The target is cellulose synthase operon protein D from Enterobacterales.

Target sequence: MSDLQQHALNYYRQQQLPSGWADLFGVIVNGMMDNAGEREGLAFLRHIGGQLAERYPLPAAVTVVDLEREINRVLSLFHWGCVDLRPYENRLEIYHLALPASVNSSGSVRWRMAMAAVLQGLYSRWLREQGGVESVPLSCEETDSESTLLFRYQH

Starting minibinder, 69 residues: RRRRRRFDADDDDAEAAYERRRRRLRRYSKDEDGDGDIYLSSRMSLNEYFALLEDLARYRRRRRRRRRR

All structures and binding effects described here are computed, not measured.

## Variant 1: positions 42 and 46

Mutating the binder's Ser42 to Trp and Leu46 to Phe is predicted to be strongly deleterious relative to the starting design, our first reference. In that design, Ser42 makes backbone hydrogen bonds with the target's Val64 and Val65, while Leu46 nestles among target residues Ala61, Thr63, Val64 and Leu67. The variant cannot be placed reliably on the target, so crowding by the larger rings is only a guess.

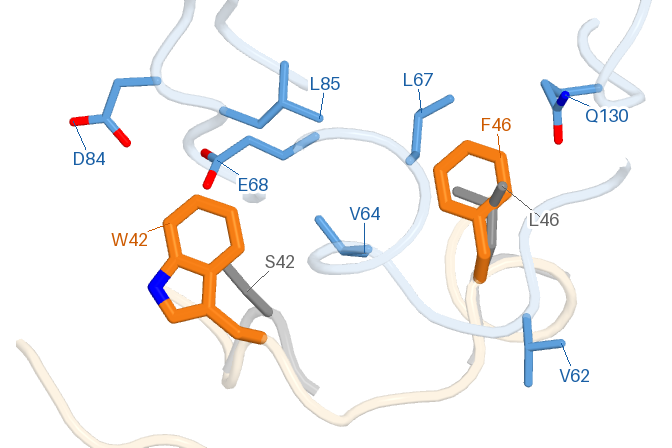
Ser42 to Trp and Leu46 to Phe, with old side chains in gray, new ones in orange and target residues, including Val64, Leu67 and Glu68, in blue. Here and below, any dashes link polar atoms that lie close in one sampled model; some don't hold up in repeat predictions, and the text doesn't count them.

## Variant 2: positions 42 and 50

With Ser42 to Ala and Phe50 to Glu, the binder comes out behind in the prediction. Ala42 keeps the serine's contacts. Phe50, on the binder's second helix, covers the target's Leu127, Gln130, Gly131, Gly132 and Tyr153. Glutamate leaves most of that patch and hydrogen bonds to target Tyr153 and His155, which may be poor compensation for the lost nonpolar cover.

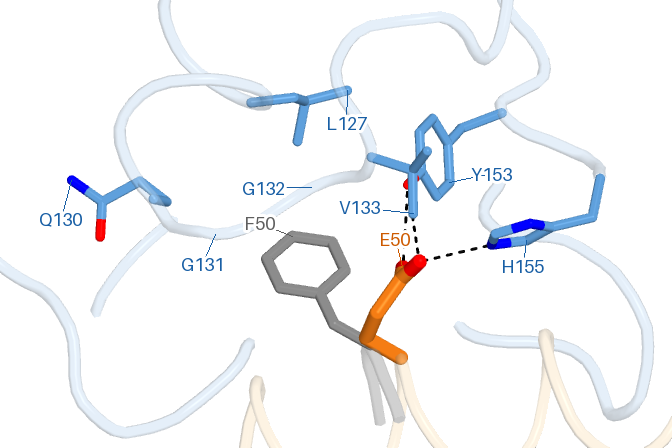
Phe50 to Glu near the target's Leu127, Gln130, Tyr153 and His155.

## Variant 3: positions 42 and 44

Pairing Ser42 to Ala with Met44 to Lys has a negative predicted effect. Met44 lies against the target's Val64 and Pro87, whereas lysine only grazes the area around Val64. Both mutated positions lose their backbone hydrogen bonds to the target. Since Ala42 keeps those bonds in variant 2, the lysine is the likelier cause.

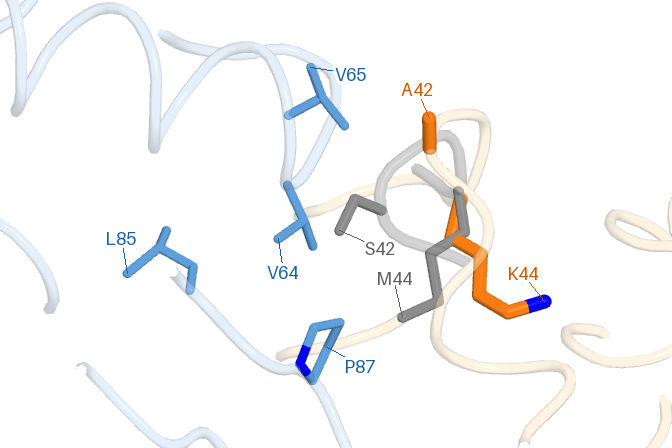
Ser42 to Ala and Met44 to Lys beside the target's Val64, Val65 and Pro87.

## Variant 4: positions 39, 42 and 60

Tyr39 to Gln, Ser42 to Lys and Arg60 to Leu together come out ahead in the prediction, and this variant becomes the reference. Lys42 retains the backbone bonds, adds salt bridges to the target's Glu68 and Asp84, and hydrogen bonds to the backbone of target Leu85. Gln39 adds contact with the target's Arg86, and Leu60 rests on target His155 where arginine bonded to its backbone. Placing a positive charge by acidic residues looks like the main gain, though it is not tested alone.

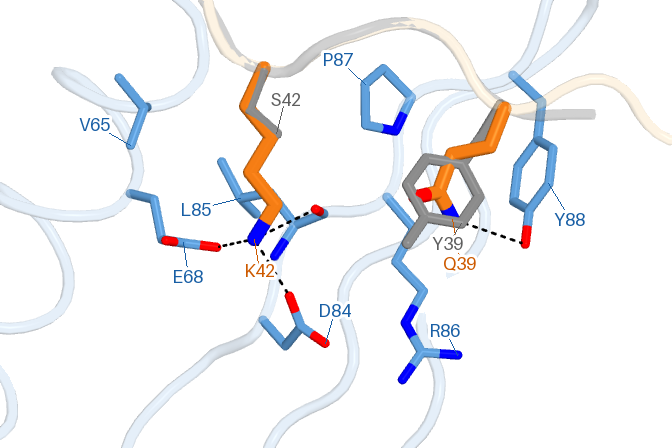
Ser42 to Lys and Tyr39 to Gln with the target's Glu68, Asp84, Arg86 and Tyr88.

## Variant 5: positions 49, 54 and 61

A binder carrying Tyr49 to Arg, Glu54 to Asp and Arg61 to Leu is predicted to bind far more weakly. Tyr49 fits among the target's Val64, Pro87, Tyr88 and Leu92 and hydrogen bonds to the backbone of Tyr88, Arg91 and Leu92. Arginine still finds backbone partners but packs only against Val64. The shorter Asp54 hardly reaches target Val133, and Leu61 gives up target Ser135 and His155. Losing the ring's packing plausibly contributes.

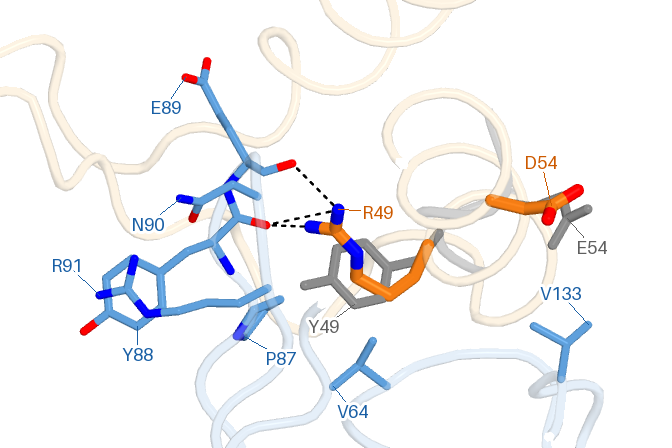
Tyr49 to Arg and Glu54 to Asp near the target's Val64, Tyr88, Glu89 and Val133.

## Variant 6: positions 43, 52 and 61

The combination of Arg43 to Phe, Leu52 to Arg and Arg61 to His is predicted to be neutral, so the reference stays. Phe43 gains contact with the target's Val65, while position 52 lets go of target Glu89 and position 61 of target Ser135 and His155. The gains and losses may cancel, or each may simply matter little.

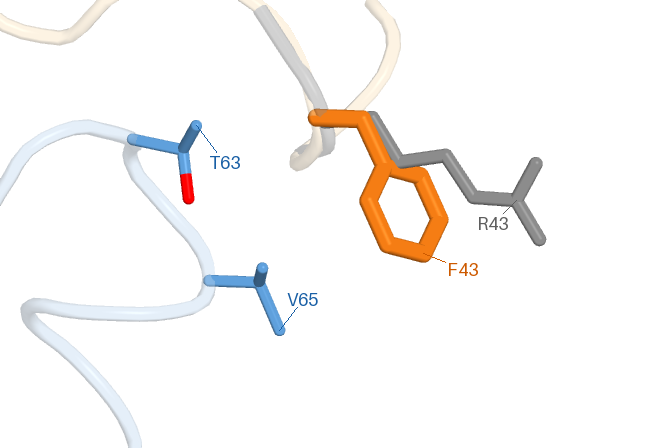
Arg43 to Phe beside the target's Thr63 and Val65.

## Variant 7: positions 37, 39 and 49

For Asp37 to Tyr, Gln39 to Ile and Tyr49 to Thr, the predicted effect is negative. Replacing Asp37 removes a salt bridge to the target's Arg91, and Ile39 touches only target Tyr88. Thr49 seems too short to stand in for tyrosine: it skims the target's Val64 and Pro87 and makes none of the old hydrogen bonds. Any of these losses could contribute.

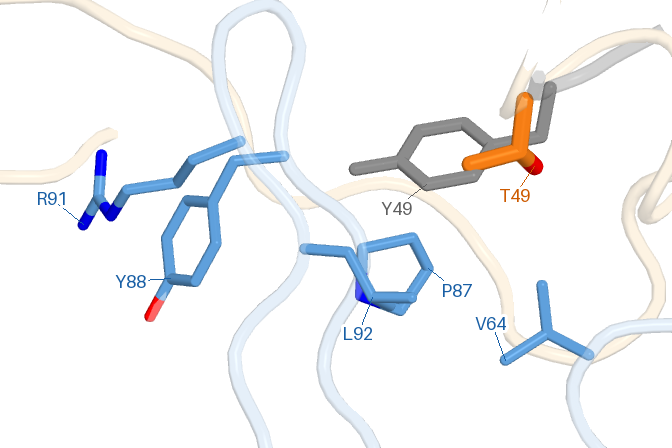
Tyr49 to Thr among the target's Val64, Pro87, Tyr88, Arg91 and Leu92.

## Variant 8: positions 50 and 61

Changing Phe50 to Leu and Arg61 to Glu is predicted to be beneficial, and both mutations join the reference. Leu50 keeps only the target's Gln130 and Gly131 from the phenylalanine's patch, and Glu61 loses the bond to target Ser135 and merely brushes His155. Elsewhere, the binder's Ile38 gains a backbone hydrogen bond with target Glu89, and its Leu46 reaches target Gln130. The thinner contacts at the mutated sites do not explain the gain, though a smaller side chain might let the binder settle better.

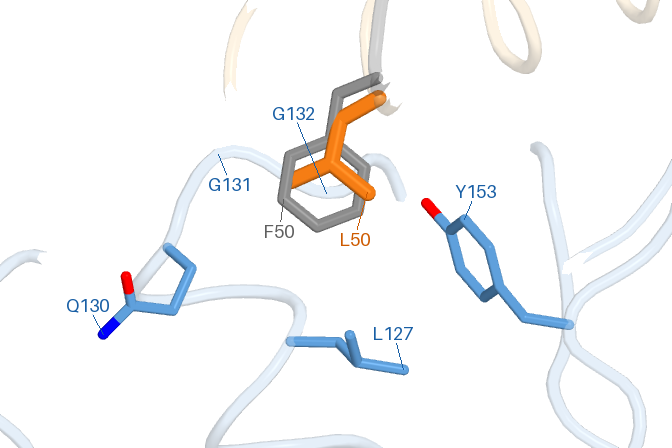
Phe50 to Leu near the target's Leu127, Gln130, Gly131 and Tyr153.

## Variant 9: positions 46, 49 and 50

Leu46 to Gln, Tyr49 to Gln and Leu50 to Ala leave the binder far behind in the prediction. Gln46 keeps its backbone bond with the target's Val62 but loses Ala61, Val64 and Gln130. Gln49 preserves some hydrogen bonding yet packs only against target Pro87, and Ala50 scarcely meets target Gly131. Hydrogen bonds apparently cannot make up for stripping so much hydrophobic surface from the helix.

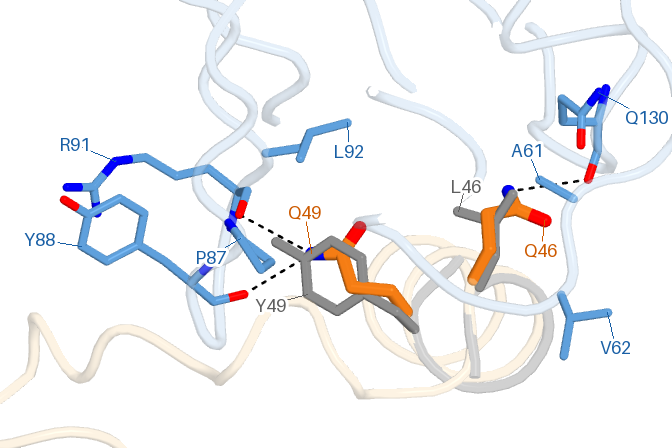
Leu46 to Gln and Tyr49 to Gln with the target's Val62, Pro87, Tyr88 and Gln130.

## Variant 10: positions 36 and 43

With Gly36 to Ala and Arg43 to Ser, the design is predicted to bind more weakly. Before and after, position 36 has no lasting contact with the target and position 43 only grazes target Thr63. The contacts offer no explanation, although a change in the binder loop's preferred shape is possible.

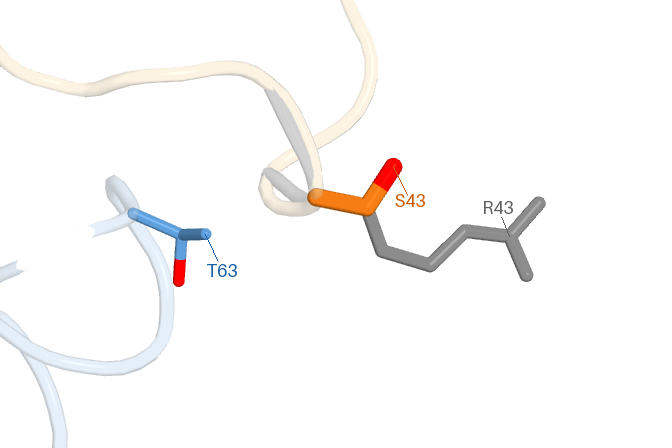
Arg43 to Ser next to the target's Thr63.

## Variant 11: positions 38 and 44

Ile38 to Thr plus Met44 to Val comes out level in the prediction and is not carried forward. Thr38 keeps both the backbone bond and the packing with the target's Glu89. Val44 does the same with target Val64, though it no longer reaches Pro87. These loop positions may depend more on their backbones than on an exact side chain.

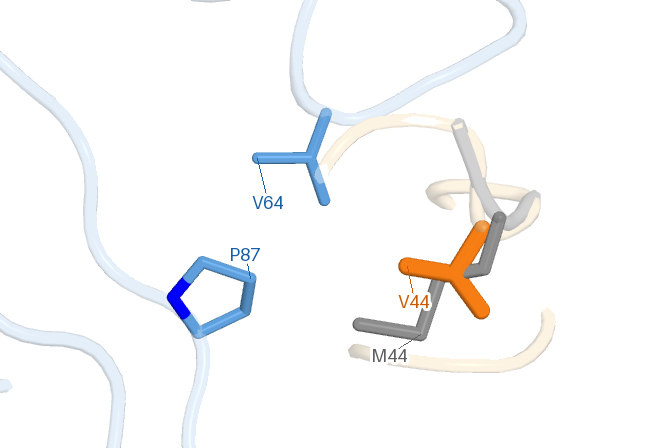
Met44 to Val beside the target's Val64 and Pro87.

## Variant 12: positions 22, 26 and 52

Mutating Arg22 to Leu, Arg26 to Phe and Leu52 to Phe is predicted to be deleterious. Both arginines extend from the binder's first helix to form salt bridges with the target's Glu89, which their nonpolar replacements cannot do. Phe52 also has less contact with that glutamate than leucine does. Depriving an acidic residue of its positive partners is a likely cost.

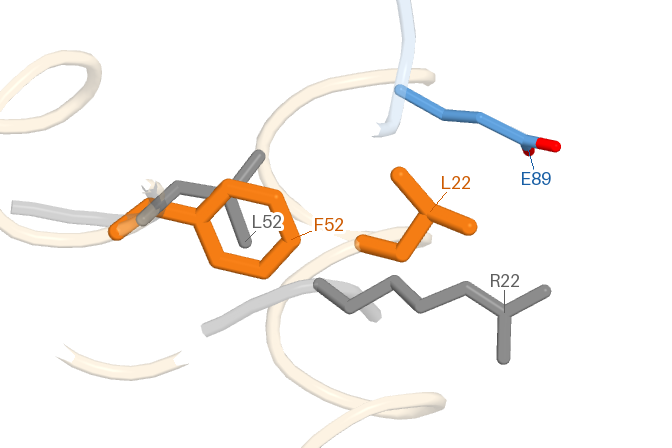
Arg22 to Leu and Leu52 to Phe around the target's Glu89.

## Variant 13: positions 15, 30 and 44

The predicted effect of Glu15 to Lys, Lys30 to Gly and Met44 to Val is neutral, leaving the reference unchanged. Positions 15 and 30 make no stable target contact in either form. Val44 loses the methionine's packing but holds the backbone bond with target Val64, again suggesting that methionine is replaceable.

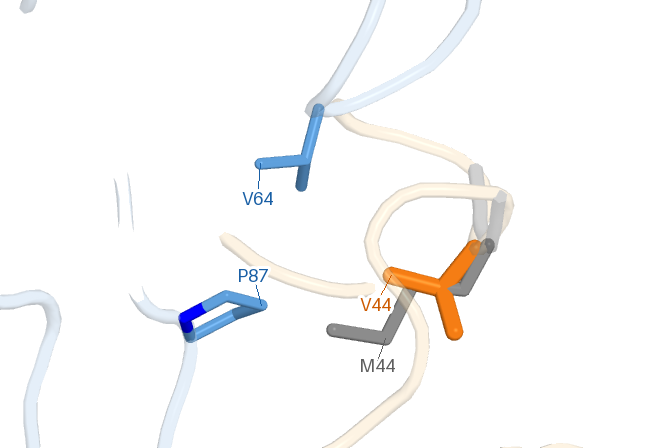
Met44 to Val with the target's Val64 and Pro87.

## Variant 14: positions 40 and 49

Leu40 to Tyr with Tyr49 to Val roughly ties the reference in the prediction and is not kept. Tyr40 preserves the leucine's contacts along the target's Pro87, Tyr88 and Glu89. Val49 loses the tyrosine's hydrogen bonds and only brushes target Val64 and Pro87, while the binder's Leu50 picks up target Tyr153. The contacts do not show why so large a loss is tolerated; perhaps the new ring at position 40 compensates.

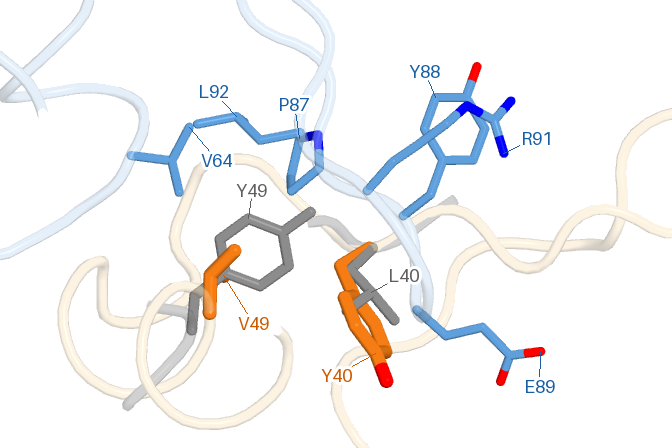
Leu40 to Tyr and Tyr49 to Val near the target's Val64, Pro87, Tyr88 and Glu89.

## Variant 15: positions 26 and 56

After Arg26 to His and Leu56 to Val, the binder is predicted to bind more weakly. Histidine, shorter and mostly uncharged, drops the salt bridge with the target's Glu89. Valine hardly reaches target Asn90, against which Leu56 rests. Reach may matter at both sites, but their effects cannot be separated here.

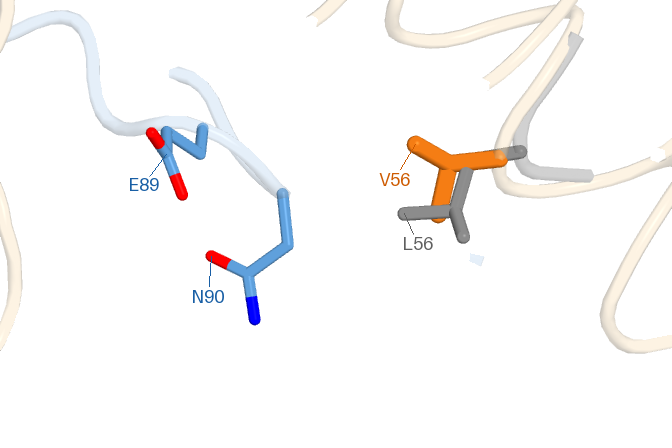
Leu56 to Val beside the target's Glu89 and Asn90.

## Variant 16: positions 49 and 56

Combining Tyr49 to Val with Leu56 to His gives a negative predicted effect. Val49 contacts the target's Val64 and Pro87 without the tyrosine's hydrogen bonds, and His56 still lies against target Asn90. In the binder's loop, Ile38 loses its backbone bond and Met44 its packing. The contrast with variant 14 could reflect either the histidine or the absence of Tyr40.

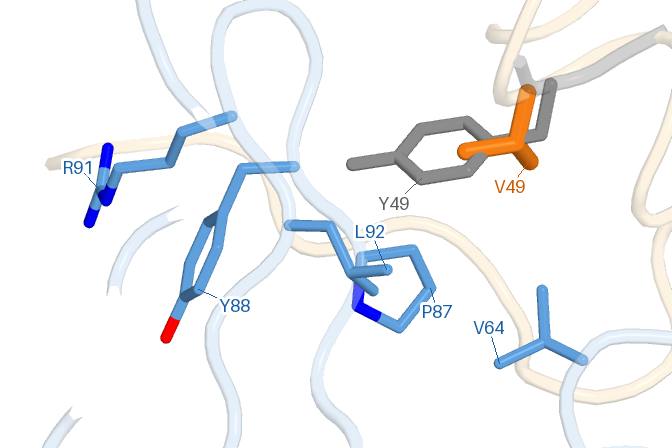
Tyr49 to Val among the target's Val64, Pro87, Tyr88 and Leu92.

## Variant 17: positions 44, 53 and 57

Together, Met44 to Arg, Leu53 to Val and Ala57 to Val are predicted to be strongly deleterious. Arg44 keeps its backbone bond but loses packing against the target's Val64 and Pro87, and Val53 loses target Asn90. Val57 gains target Val136, while the binder's Leu60 parts from target His155. Shrinking one helix residue and enlarging another a turn away may spoil the fit, and valine also favors helices less than leucine or alanine does.

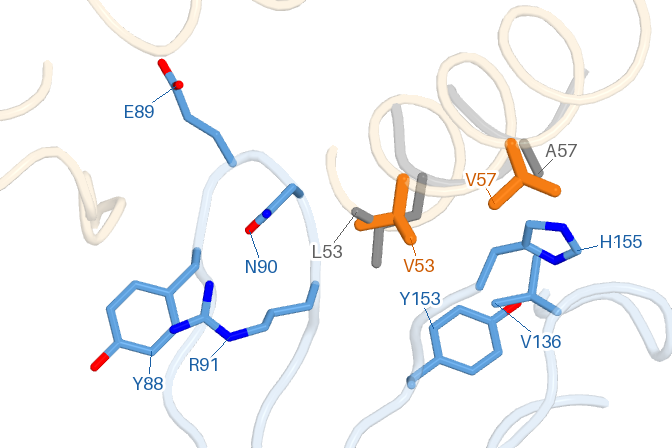
Leu53 to Val and Ala57 to Val near the target's Asn90, Val136, Tyr153 and His155.

## Variant 18: positions 39 and 50

The variant with Gln39 to Trp and Leu50 to Gln comes out far behind in the prediction. Trp39 spreads from the target's Tyr88 onto Arg86 and Pro87, but its binder neighbor Ile38 loses the backbone bond with target Glu89. Gln50 trades packing against the target's Gln130 and Gly131 for a hydrogen bond to the Leu127 backbone. As in variant 2, a polar residue at position 50 seems a poor match, though the tryptophan may share the blame.

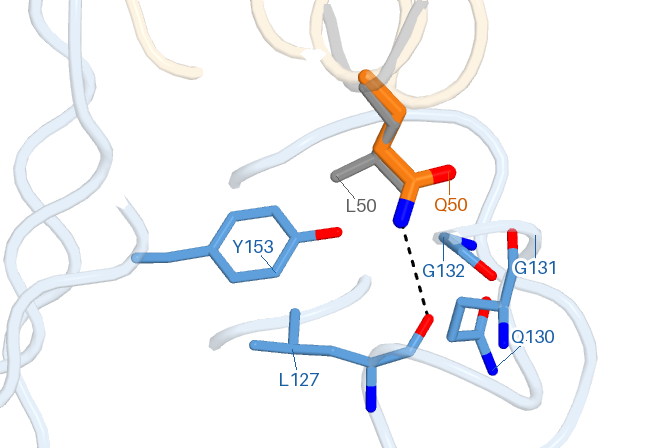
Leu50 to Gln with the target's Leu127, Gln130 and Gly131.

## Variant 19: positions 53, 57 and 60

Leu53 to Gln, Ala57 to Gly and Leu60 to Tyr have a large negative predicted effect. Gln53 hydrogen bonds to the backbone of the target's Glu89 and Arg91 but loses contact with Asn90. Gly57 nearly loses touch with target His155, while Tyr60 stays against it. Reduced nonpolar packing and a helix loosened by glycine are both plausible causes.

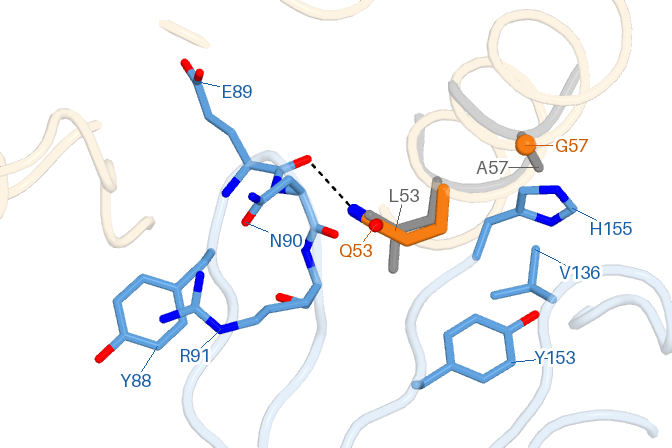
Leu53 to Gln and Ala57 to Gly near the target's Glu89, Asn90, Arg91 and His155.

## What this target wants

The best design overall is variant 8, which comes out far ahead of the start in the prediction. It carries Tyr39 to Gln, Ser42 to Lys, Phe50 to Leu, Arg60 to Leu and Arg61 to Glu, and its interface is modelled with confidence.

Final sequence: RRRRRRFDADDDDAEAAYERRRRRLRRYSKDEDGDGDIQLSKRMSLNEYLALLEDLARYLERRRRRRRR

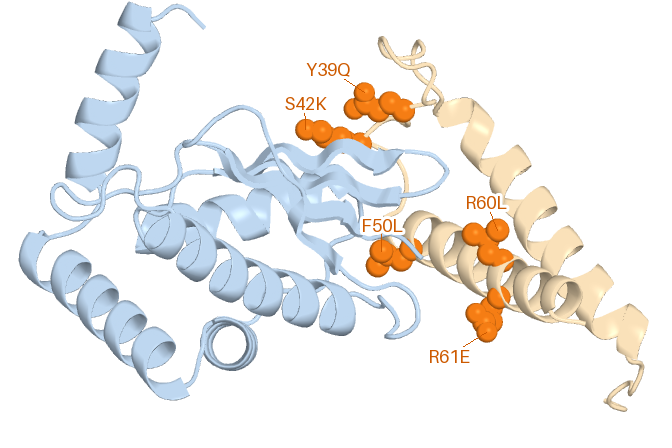
The final complex, with the target in pale blue, the binder in pale orange and side chains that differ from the start as orange spheres.

The predictions favor a binder loop whose backbone pairs with the target's: positions 38 and 40 with target Glu89 and Pro87, and positions 42 and 44 around target Val64. They also favor complementary charges nearby, with the binder's Lys42 facing target Glu68 and Asp84, its Arg22 and Arg26 facing target Glu89, and its Asp37 facing target Arg91.

On the binder's second helix, the preferred face is largely nonpolar, with leucines at 46, 50, 53 and 56 and a small alanine at 57. Tyr49 supplies both packing and hydrogen bonds, and its replacement breaks even only alongside Tyr40. There appears to be room for threonine at 38, valine at 44 and varied residues at 61.

Because every variant combines mutations, advice on single positions remains an inference. With that caution, the predictions argue against polar or very small residues at 50, valine or glutamine at 53, positive charges at 44, bulky rings at 42 and 46 together, and removing the arginines that meet the target's Glu89.